Q: What is the target, and where does the binder sit on it?

A: The target is the competence protein TfoX from Alphaproteobacteria, or possibly one domain of it. The binder, a 119-residue nanobody, covers a helical surface and the neighboring strands and loops. All structures and binding effects here are a model's predictions, plausible guesses rather than measurements.

Q: Here is the target sequence: MSDIIAWIEEALAPVGAVTSRAMMGGRTVYCDGIVFAIVADDELWFKADATSDAIWDEAGCDRFTYQMGEKTGTMNYRRAPGDVHDDPDAMRHWAKIAIAAGARGQLKKAKRR

And here is the starting nanobody: QVQLQESGGGLVQAGGSLRLSCAASGFTFSTAAMGWYRQAPGKEREFVAAIASGGWDLYADSVKGRFTISRDNAKNTVYLQMNSLKPEDTAVYYCAAFTRTRGRDWTYWGQGTQVTVSS

Predicted complex (target, then binder):
């Protein structure tokens, strides 16, 4: 388990329960069941969406990319600002923006009652 | 099985208030995020508010300052206090629970409760 996940869990304890799931090349990270981040190659990427894009762009946070054969794909996740890694207030600030994007994005999932 | 039951909707004049409740069962409420979403006629369902297990809340810009989400973990219930209601708030309001079951992320929805705000 990466040190990044343990740090996220510690910093977000006042916010909610952090869990993660293995994926190819890294881990998907959740707060109380809301997806908000990816950890890949020891780098942290926060979920973004159209509502939050301006905030990430102003902070200079570049987009996540990945390779699928010869094709380069992307997802709307943003490189975490560097200060999140040693400042829990910074971690909570940016993670909350990502969690909000995750909550807005949950509208499309199939549901059981 | 997961069950979410909304109540508290109705007809109210603009400027009025309503309080929605959502009673939840069938999952570990205390570790789940809970939310409210709404769908107006002819529109897609949209986010209104959510509350994390630790009590941190977040709101759509259109309701910020007027609506308050809260939770009572002892009663497995989430609330939406809606003040200064506008006709634009007219919609079916849905309670949502965010949980992982059998290794998958699930959003569970209630049946919805109608809120109608007359001008």
């Amino acid at each position: 388990m990466s040190d990044i996940i343990a740090w996220i869990e510690e910093a977000l304890a006042p916010v909610g329960a952090v869990t993660s799931r293995a994926m190819m090349g890294g881990r998907t990270v959740y707060c109380d069941g809301i997806v908000f981040a990816i950890v890949a190659d020891d780098e942290l990427w926060f979920k973004a969406d159209a509502t939050s894009d301006a905030i990430w762009d102003e902070a200079g946070c570049d987009r996540f990319t990945y390779q699928m054969g010869e094709k380069t794909g992307t997802m709307n996740y943003r490189r975490a600002p560097g200060d999140v890694h040693d400042d829990p207030d910074a971690m909570r600030h940016w993670a909350k923006i990502a969690i909000a994007a995750g909550a807005r994005g949950q509208l499309k999932k199939a549901k059981r009652r | 099985q997961v069950q979410l039951q909304e109540s508290g909707g109705g007809l109210v004049q603009a400027g009025g208030s309503l309080r929605l409740s959502c009673a939840a069962s069938g999952f570990t409420f205390s570790t789940a995020a809970m939310g409210w979403y709404r769908q107006a006629p002819g529109k897609e369902r949209e986010f209104v508010a959510a509350i994390a297990s630790g009590g941190w809340d977040l709101y759509a810009d259109s309701v910020k300052g007027r609506f308050t989400i809260s939770r009572d973990n002892a009663k497995n219930t989430v609330y939406l206090q809606m003040n200064s209601l506008k006709p634009e708030d007219t919609a079916v309001y849905y309670c949502a629970a965010f949980t992982r079951t059998r290794g998958r992320d699930w959003t569970y929805w209630g049946q919805g409760t109608q809120v109608t705000v007359s001008s």

How do they meet?

A: With each chain numbered sequentially, not by an antibody scheme, CDR1 and CDR2 converge on target Asp32, in a loop. CDR2 and the framework lie against the target helix bearing Ile99 and Leu107, while CDR3 reaches target Arg21 and Tyr30 on the strands. Each round tests one binder substitution against the parent sequence, meaning the best design so far.

Q: What does p.Ala52Ile do in CDR2?

A: Ala52 only grazes target Val15 and Asp32. With isoleucine, the modelled interface improves greatly, and this variant becomes the parent sequence. Ile52 packs against both residues, probably filling space that alanine leaves empty. Nearby, binder Trp56 gains contact with target Arg92, and binder Leu58 with target Lys96 and Ile99, although binder Thr107 loses its hydrogen bond to target Gln106.

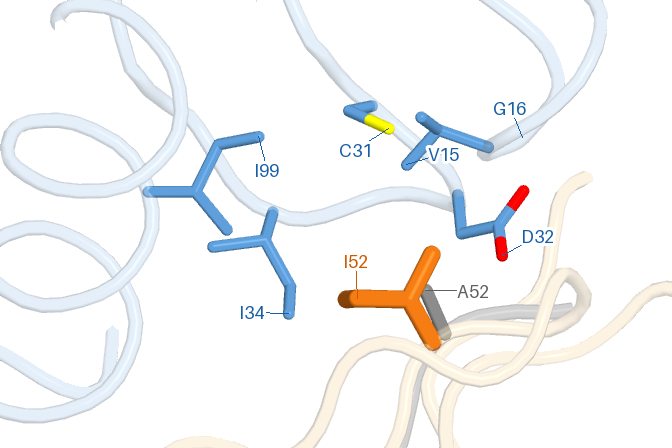
The p.Ala52Ile substitution, with the old side chain in gray, the new one in orange, and target residues including Val15, Asp32 and Ile99 in blue. Only one of the repeated predictions is pictured each time, with dashes for its possible hydrogen bonds; a bond that most other predictions lack is treated as absent in the text.

Q: And p.Gly103Lys, in CDR3?

A: Gly103 hydrogen-bonds through its backbone to target Arg21. Predicted affinity is about the same, so the parent sequence stays. Lysine keeps that bond, which needs no side chain, and adds no contact of its own. Binder Arg100 stops touching target Thr19.

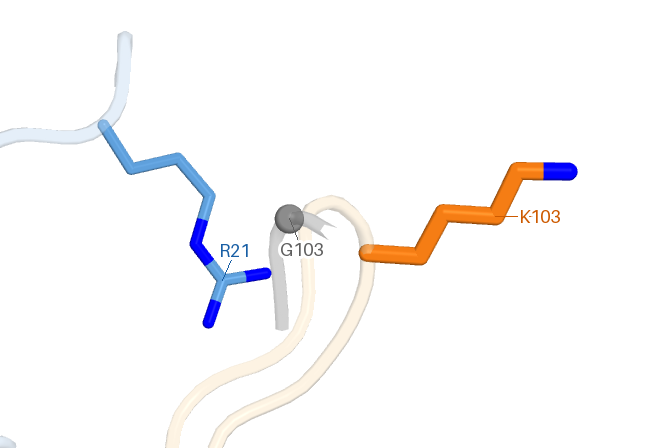
The p.Gly103Lys substitution beside target Arg21, with the old binder laid onto the new pose.

Q: What happens with p.Ser53Phe?

A: Ser53, in CDR2, hydrogen-bonds to target Asp32 through both backbone and side chain. The result is a large predicted loss. Phenylalanine retains only the backbone bond and finds no new packing, which suggests that its ring is too bulky for this spot.

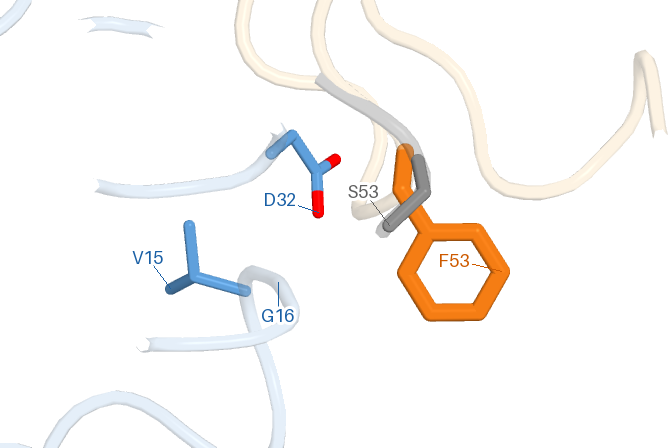
The p.Ser53Phe substitution with target Val15, Gly16 and Asp32.

Q: How about p.Ser53Pro at the same position?

A: The same bonds to target Asp32 are at stake, and the substitution is computed to be strongly unfavorable. No reliable pose emerges, so its contacts cannot be described. Proline lacks an amide hydrogen and restricts the backbone, and either feature could disturb this loop.

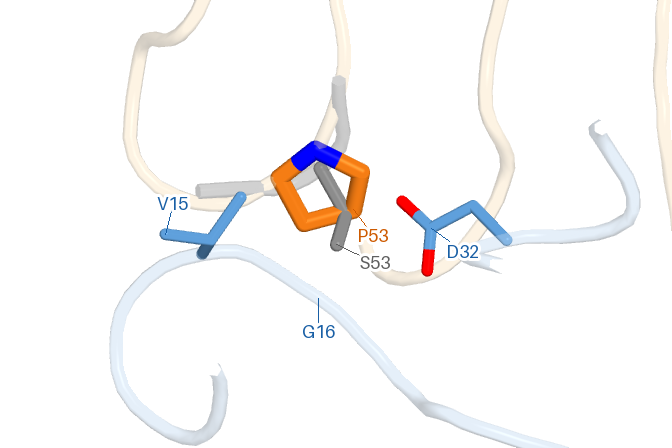
The p.Ser53Pro variant laid onto the earlier design's pose, near target Val15, Gly16 and Asp32.

Q: What comes of p.Tyr108Ile?

A: Tyr108, in CDR3, just brushes target Ala110. The modelled interface is about as good as before, and tyrosine stays. Isoleucine makes no consistent target contact, and binder Arg100 loses its packing with target Thr19. Position 108 appears peripheral.

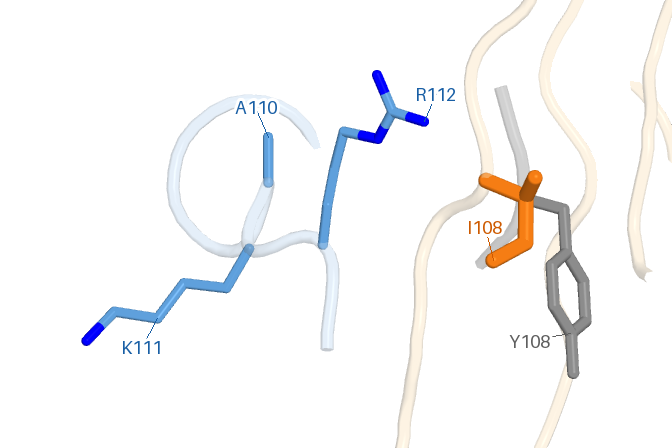
The p.Tyr108Ile substitution with target Ala110, Lys111 and Arg112.

Q: Back in CDR2, what does p.Ser53Arg do?

A: It replaces the serine hydroxyl that bonds to target Asp32. Predicted affinity decreases. Arginine keeps the backbone bond, forms a salt bridge with Asp32 and packs against target Gly16 and Ala17, while binder Ala33 gains a backbone bond to Asp32. However, CDR3 loses packing with target Thr19 and a hydrogen bond to target Arg21. Accommodating the long side chain may cost more than the charge pairing returns.

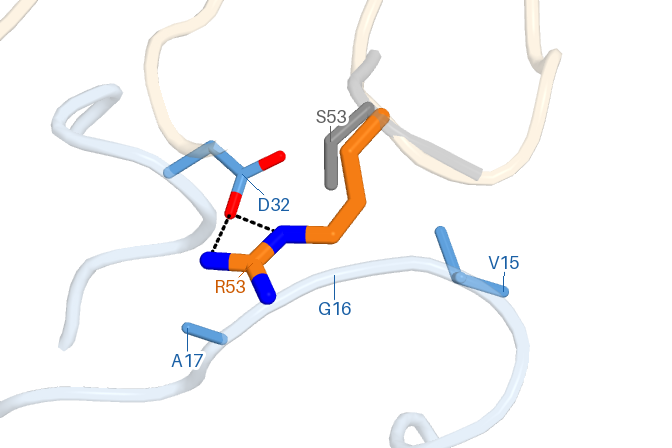
The p.Ser53Arg substitution with target Gly16, Ala17 and Asp32.

Q: And p.Ala33Arg, in CDR1?

A: Ala33 rests against target Asp32 and Ile34. This round is computed to be roughly neutral, leaving the parent sequence in place. Arginine still touches Ile34 and hydrogen-bonds to the Asp32 backbone, but the pose shifts. Among other changes, binder Asp61 gains a hydrogen bond to target Thr51, while binder Tyr37 loses its bond to target Ala103. The gains and losses seem to cancel.

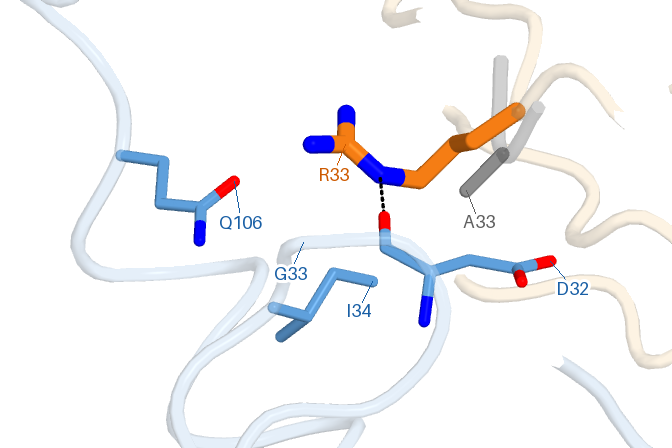
The p.Ala33Arg substitution with target Asp32, Gly33, Ile34 and Gln106.

Q: How does p.Leu58Phe fare?

A: Leu58, in CDR2, lies against target Lys96, Ile99 and Ala100. Predicted affinity increases, and Phe58 joins the parent sequence. The ring touches the same residues, perhaps covering this stretch of helix more fully. Changes elsewhere may also matter: binder Thr31 now meets target Ala17, and binder Ala33 bonds backbone to backbone with target Asp32. Binder Arg100 loses its contact with target Thr19, and binder Gly103 its bond to target Arg21.

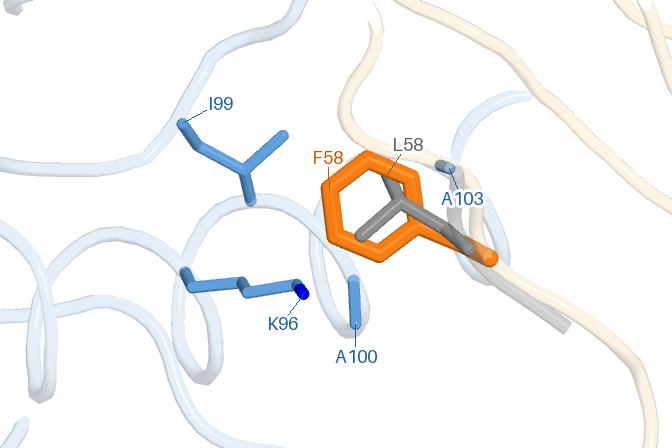
The p.Leu58Phe substitution with target Lys96, Ile99, Ala100 and Ala103.

Q: What about p.Arg100Tyr, in CDR3?

A: Arg100 sits near target Arg21, another positive charge. The substitution brings a predicted gain and is carried forward. Tyrosine packs against target Thr19 and Tyr30 and hydrogen-bonds to the backbone of target Ser20. Both a better fit to the strands and relief of repulsion may contribute, although binder Arg104 now approaches target Arg21 instead. Binder Trp109 loses contact with target Leu107.

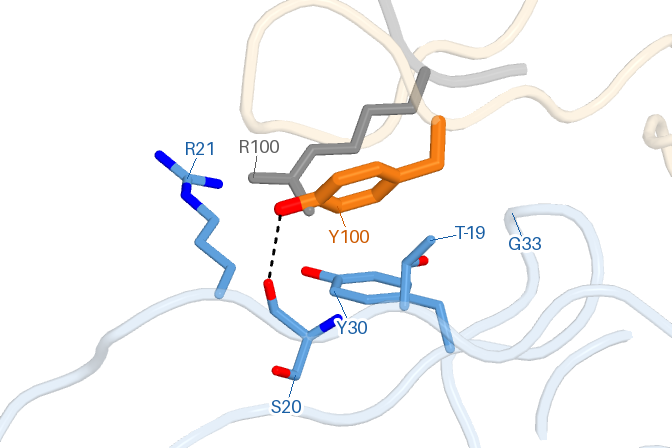
The p.Arg100Tyr substitution with target Thr19, Ser20, Arg21 and Tyr30.

Q: On that parent sequence, what does p.Gly103Ala do?

A: Gly103 now has only a glancing contact with target Arg21. With alanine, the modelled interface deteriorates. The new residue makes a backbone hydrogen bond to Arg21, but binder Arg104 no longer packs there. Lysine is tolerated in the earlier parent sequence, so any need for glycine's flexibility may be specific to the loop's present arrangement.

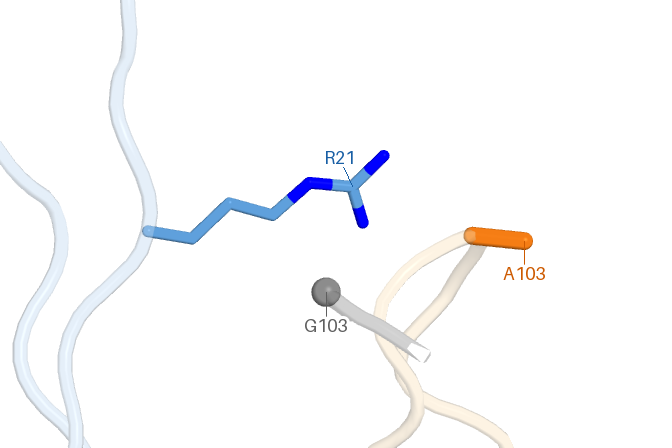
The p.Gly103Ala substitution beside target Arg21, with the old binder superimposed on the new pose.

Q: What is the effect of p.Thr31Ile?

A: Thr31, in CDR1, touches target Ala17. Predicted affinity holds roughly steady, and threonine stays. Isoleucine makes the same contact, so either branched side chain seems adequate.

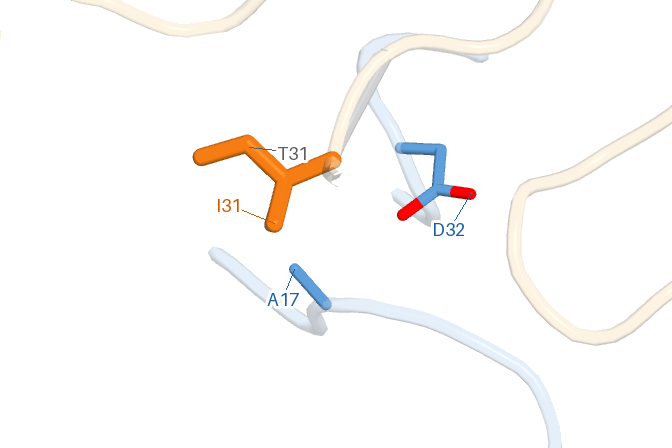
The p.Thr31Ile substitution with target Ala17 and Asp32.

Q: And p.Gly103Tyr?

A: Again the starting point is a glycine that skims target Arg21. Tyrosine is computed to be unfavorable. Despite its size, it hardly touches Arg21 either, and binder Arg104 loses its packing there, as with alanine. Binder Trp109 regains target Leu107. A side chain at 103 may unsettle this version of CDR3 while offering little in return.

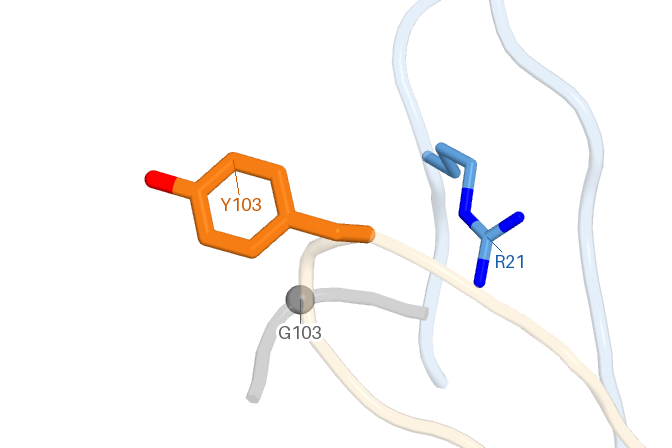
The p.Gly103Tyr substitution beside target Arg21, with the old binder overlaid on the new pose.

Q: What does p.Tyr108Phe change?

A: In this parent sequence, Tyr108 makes marginal contact with target Arg113. There is no clear predicted gain or loss, and the substitution is not kept. Phenylalanine has no persistent target contact, consistent with a position at the rim of the interface.

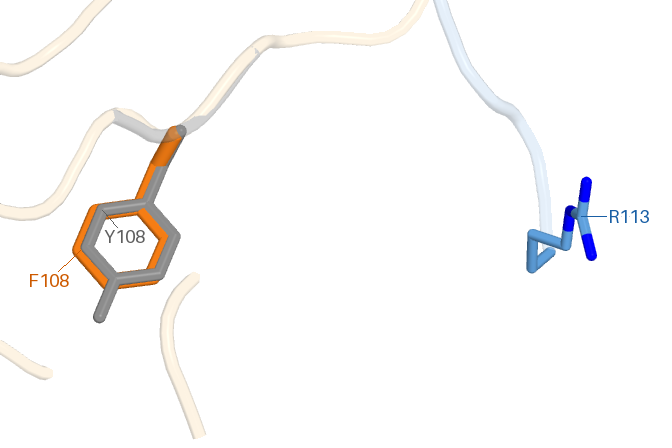
The p.Tyr108Phe substitution with target Arg113.

Q: How does p.Ala32Tyr turn out?

A: Binder Ala32, in CDR1, scarcely touches target Asp32. Predicted affinity decreases sharply. Tyrosine engages Asp32 no better, while binder Thr31 loses target Ala17 and binder Tyr100 loses its bond to target Ser20. New contacts appear with target Leu107 and Lys109. The ring probably acts indirectly, displacing neighboring parts of CDR1 and CDR3.

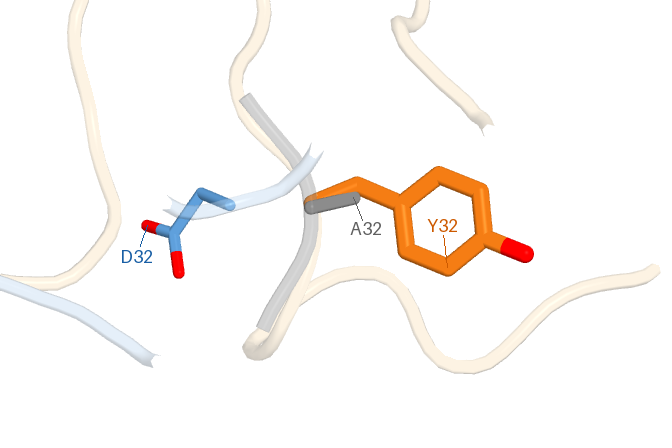
The p.Ala32Tyr substitution with target Asp32.

Q: What about p.Ser53Glu?

A: Ser53 still holds target Asp32 by backbone and side chain. The modelled interface deteriorates markedly. Glutamate keeps the backbone bond and touches target Gly16, but puts a negative charge beside Asp32, and binder Thr31 loses target Ala17. Repulsion probably compounds the problem of size.

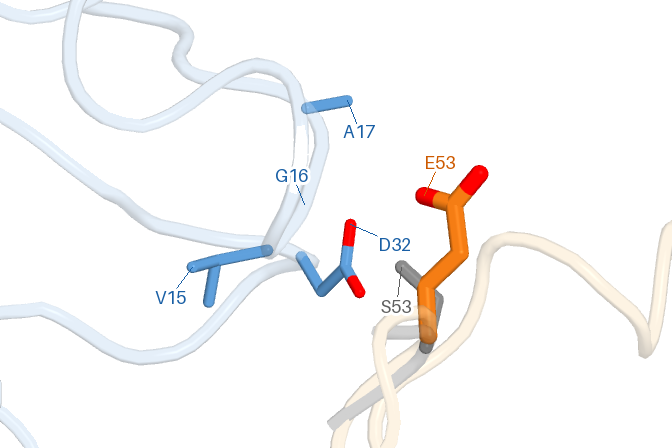
The p.Ser53Glu substitution with target Gly16, Ala17 and Asp32.

Q: And p.Ser53Gly?

A: This removes the side chain that bonds to target Asp32. Predicted affinity is essentially unchanged, and serine stays. Glycine keeps just the backbone bond, so the hydroxyl appears dispensable. The other variants at 53 more likely suffer from bulk, charge or backbone restriction than from its absence.

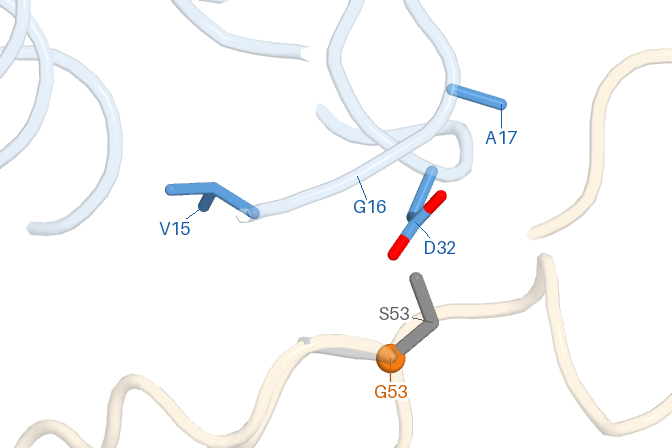
The p.Ser53Gly substitution with target Val15, Gly16, Ala17 and Asp32.

Q: What happens with p.Phe98Met?

A: Phe98, in CDR3, packs against target Gly33, Ile34 and Gln106. Methionine gives a predicted loss. It keeps Ile34 and Gln106 but misses Gly33. Binder Arg104 also loses its packing with target Arg21, while binder Trp109 regains target Leu107. A rigid, flat ring may fill the space between the target's loop and helix better than a flexible chain.

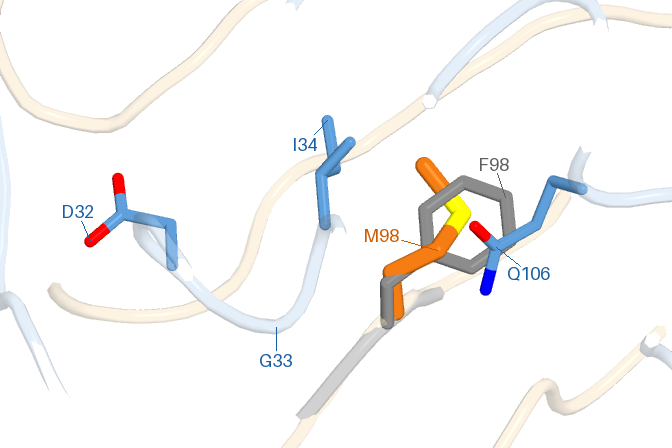
The p.Phe98Met substitution with target Gly33, Ile34 and Gln106.

Q: Which design ranks highest overall?

A: The one combining p.Ala52Ile, p.Leu58Phe and p.Arg100Tyr. Its interface is predicted with confidence and ranks far above that of the starting design. Its sequence is: QVQLQESGGGLVQAGGSLRLSCAASGFTFSTAAMGWYRQAPGKEREFVAAIISGGWDFYADSVKGRFTISRDNAKNTVYLQMNSLKPEDTAVYYCAAFTYTRGRDWTYWGQGTQVTVSS

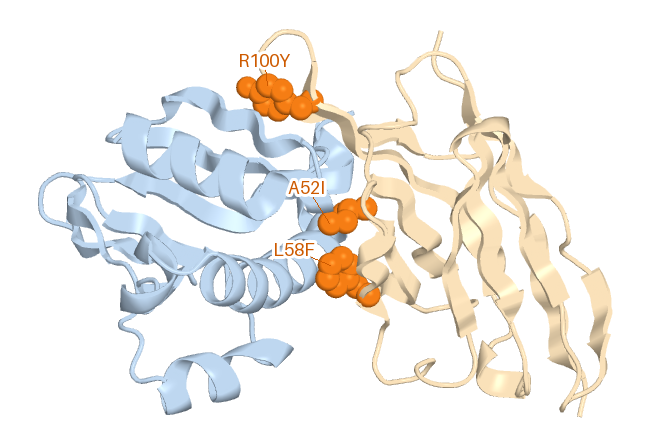
The whole final complex, with the target in pale blue, the binder in pale orange, and side chains that differ from the start as orange spheres.

Q: So what does this target want from a binder?

A: The predictions favor substantial hydrophobic side chains in CDR2, where Ile52, Trp56 and Phe58 cover the patch around target Val15 and Ile99. In CDR3 they favor aromatics: Phe98 against target Gly33 and Ile34, and Tyr100 against target Thr19 and Tyr30. Binder Asp105 pairs with target Arg21, and framework Tyr37, Arg45 and Phe47 line the target helix, though these, like Trp56, are supported only by contacts and not by substitutions.

Around target Asp32, the predictions favor small binder residues and backbone hydrogen bonds, with alanine at 32 and serine or glycine at 53. Binder positions 31 and 108 tolerate the alternatives tried. The things to avoid in the binder are bulk, negative charge or proline at 53, a large ring at 32, methionine at 98, arginine at 100 and, with Tyr100 present, replacing Gly103.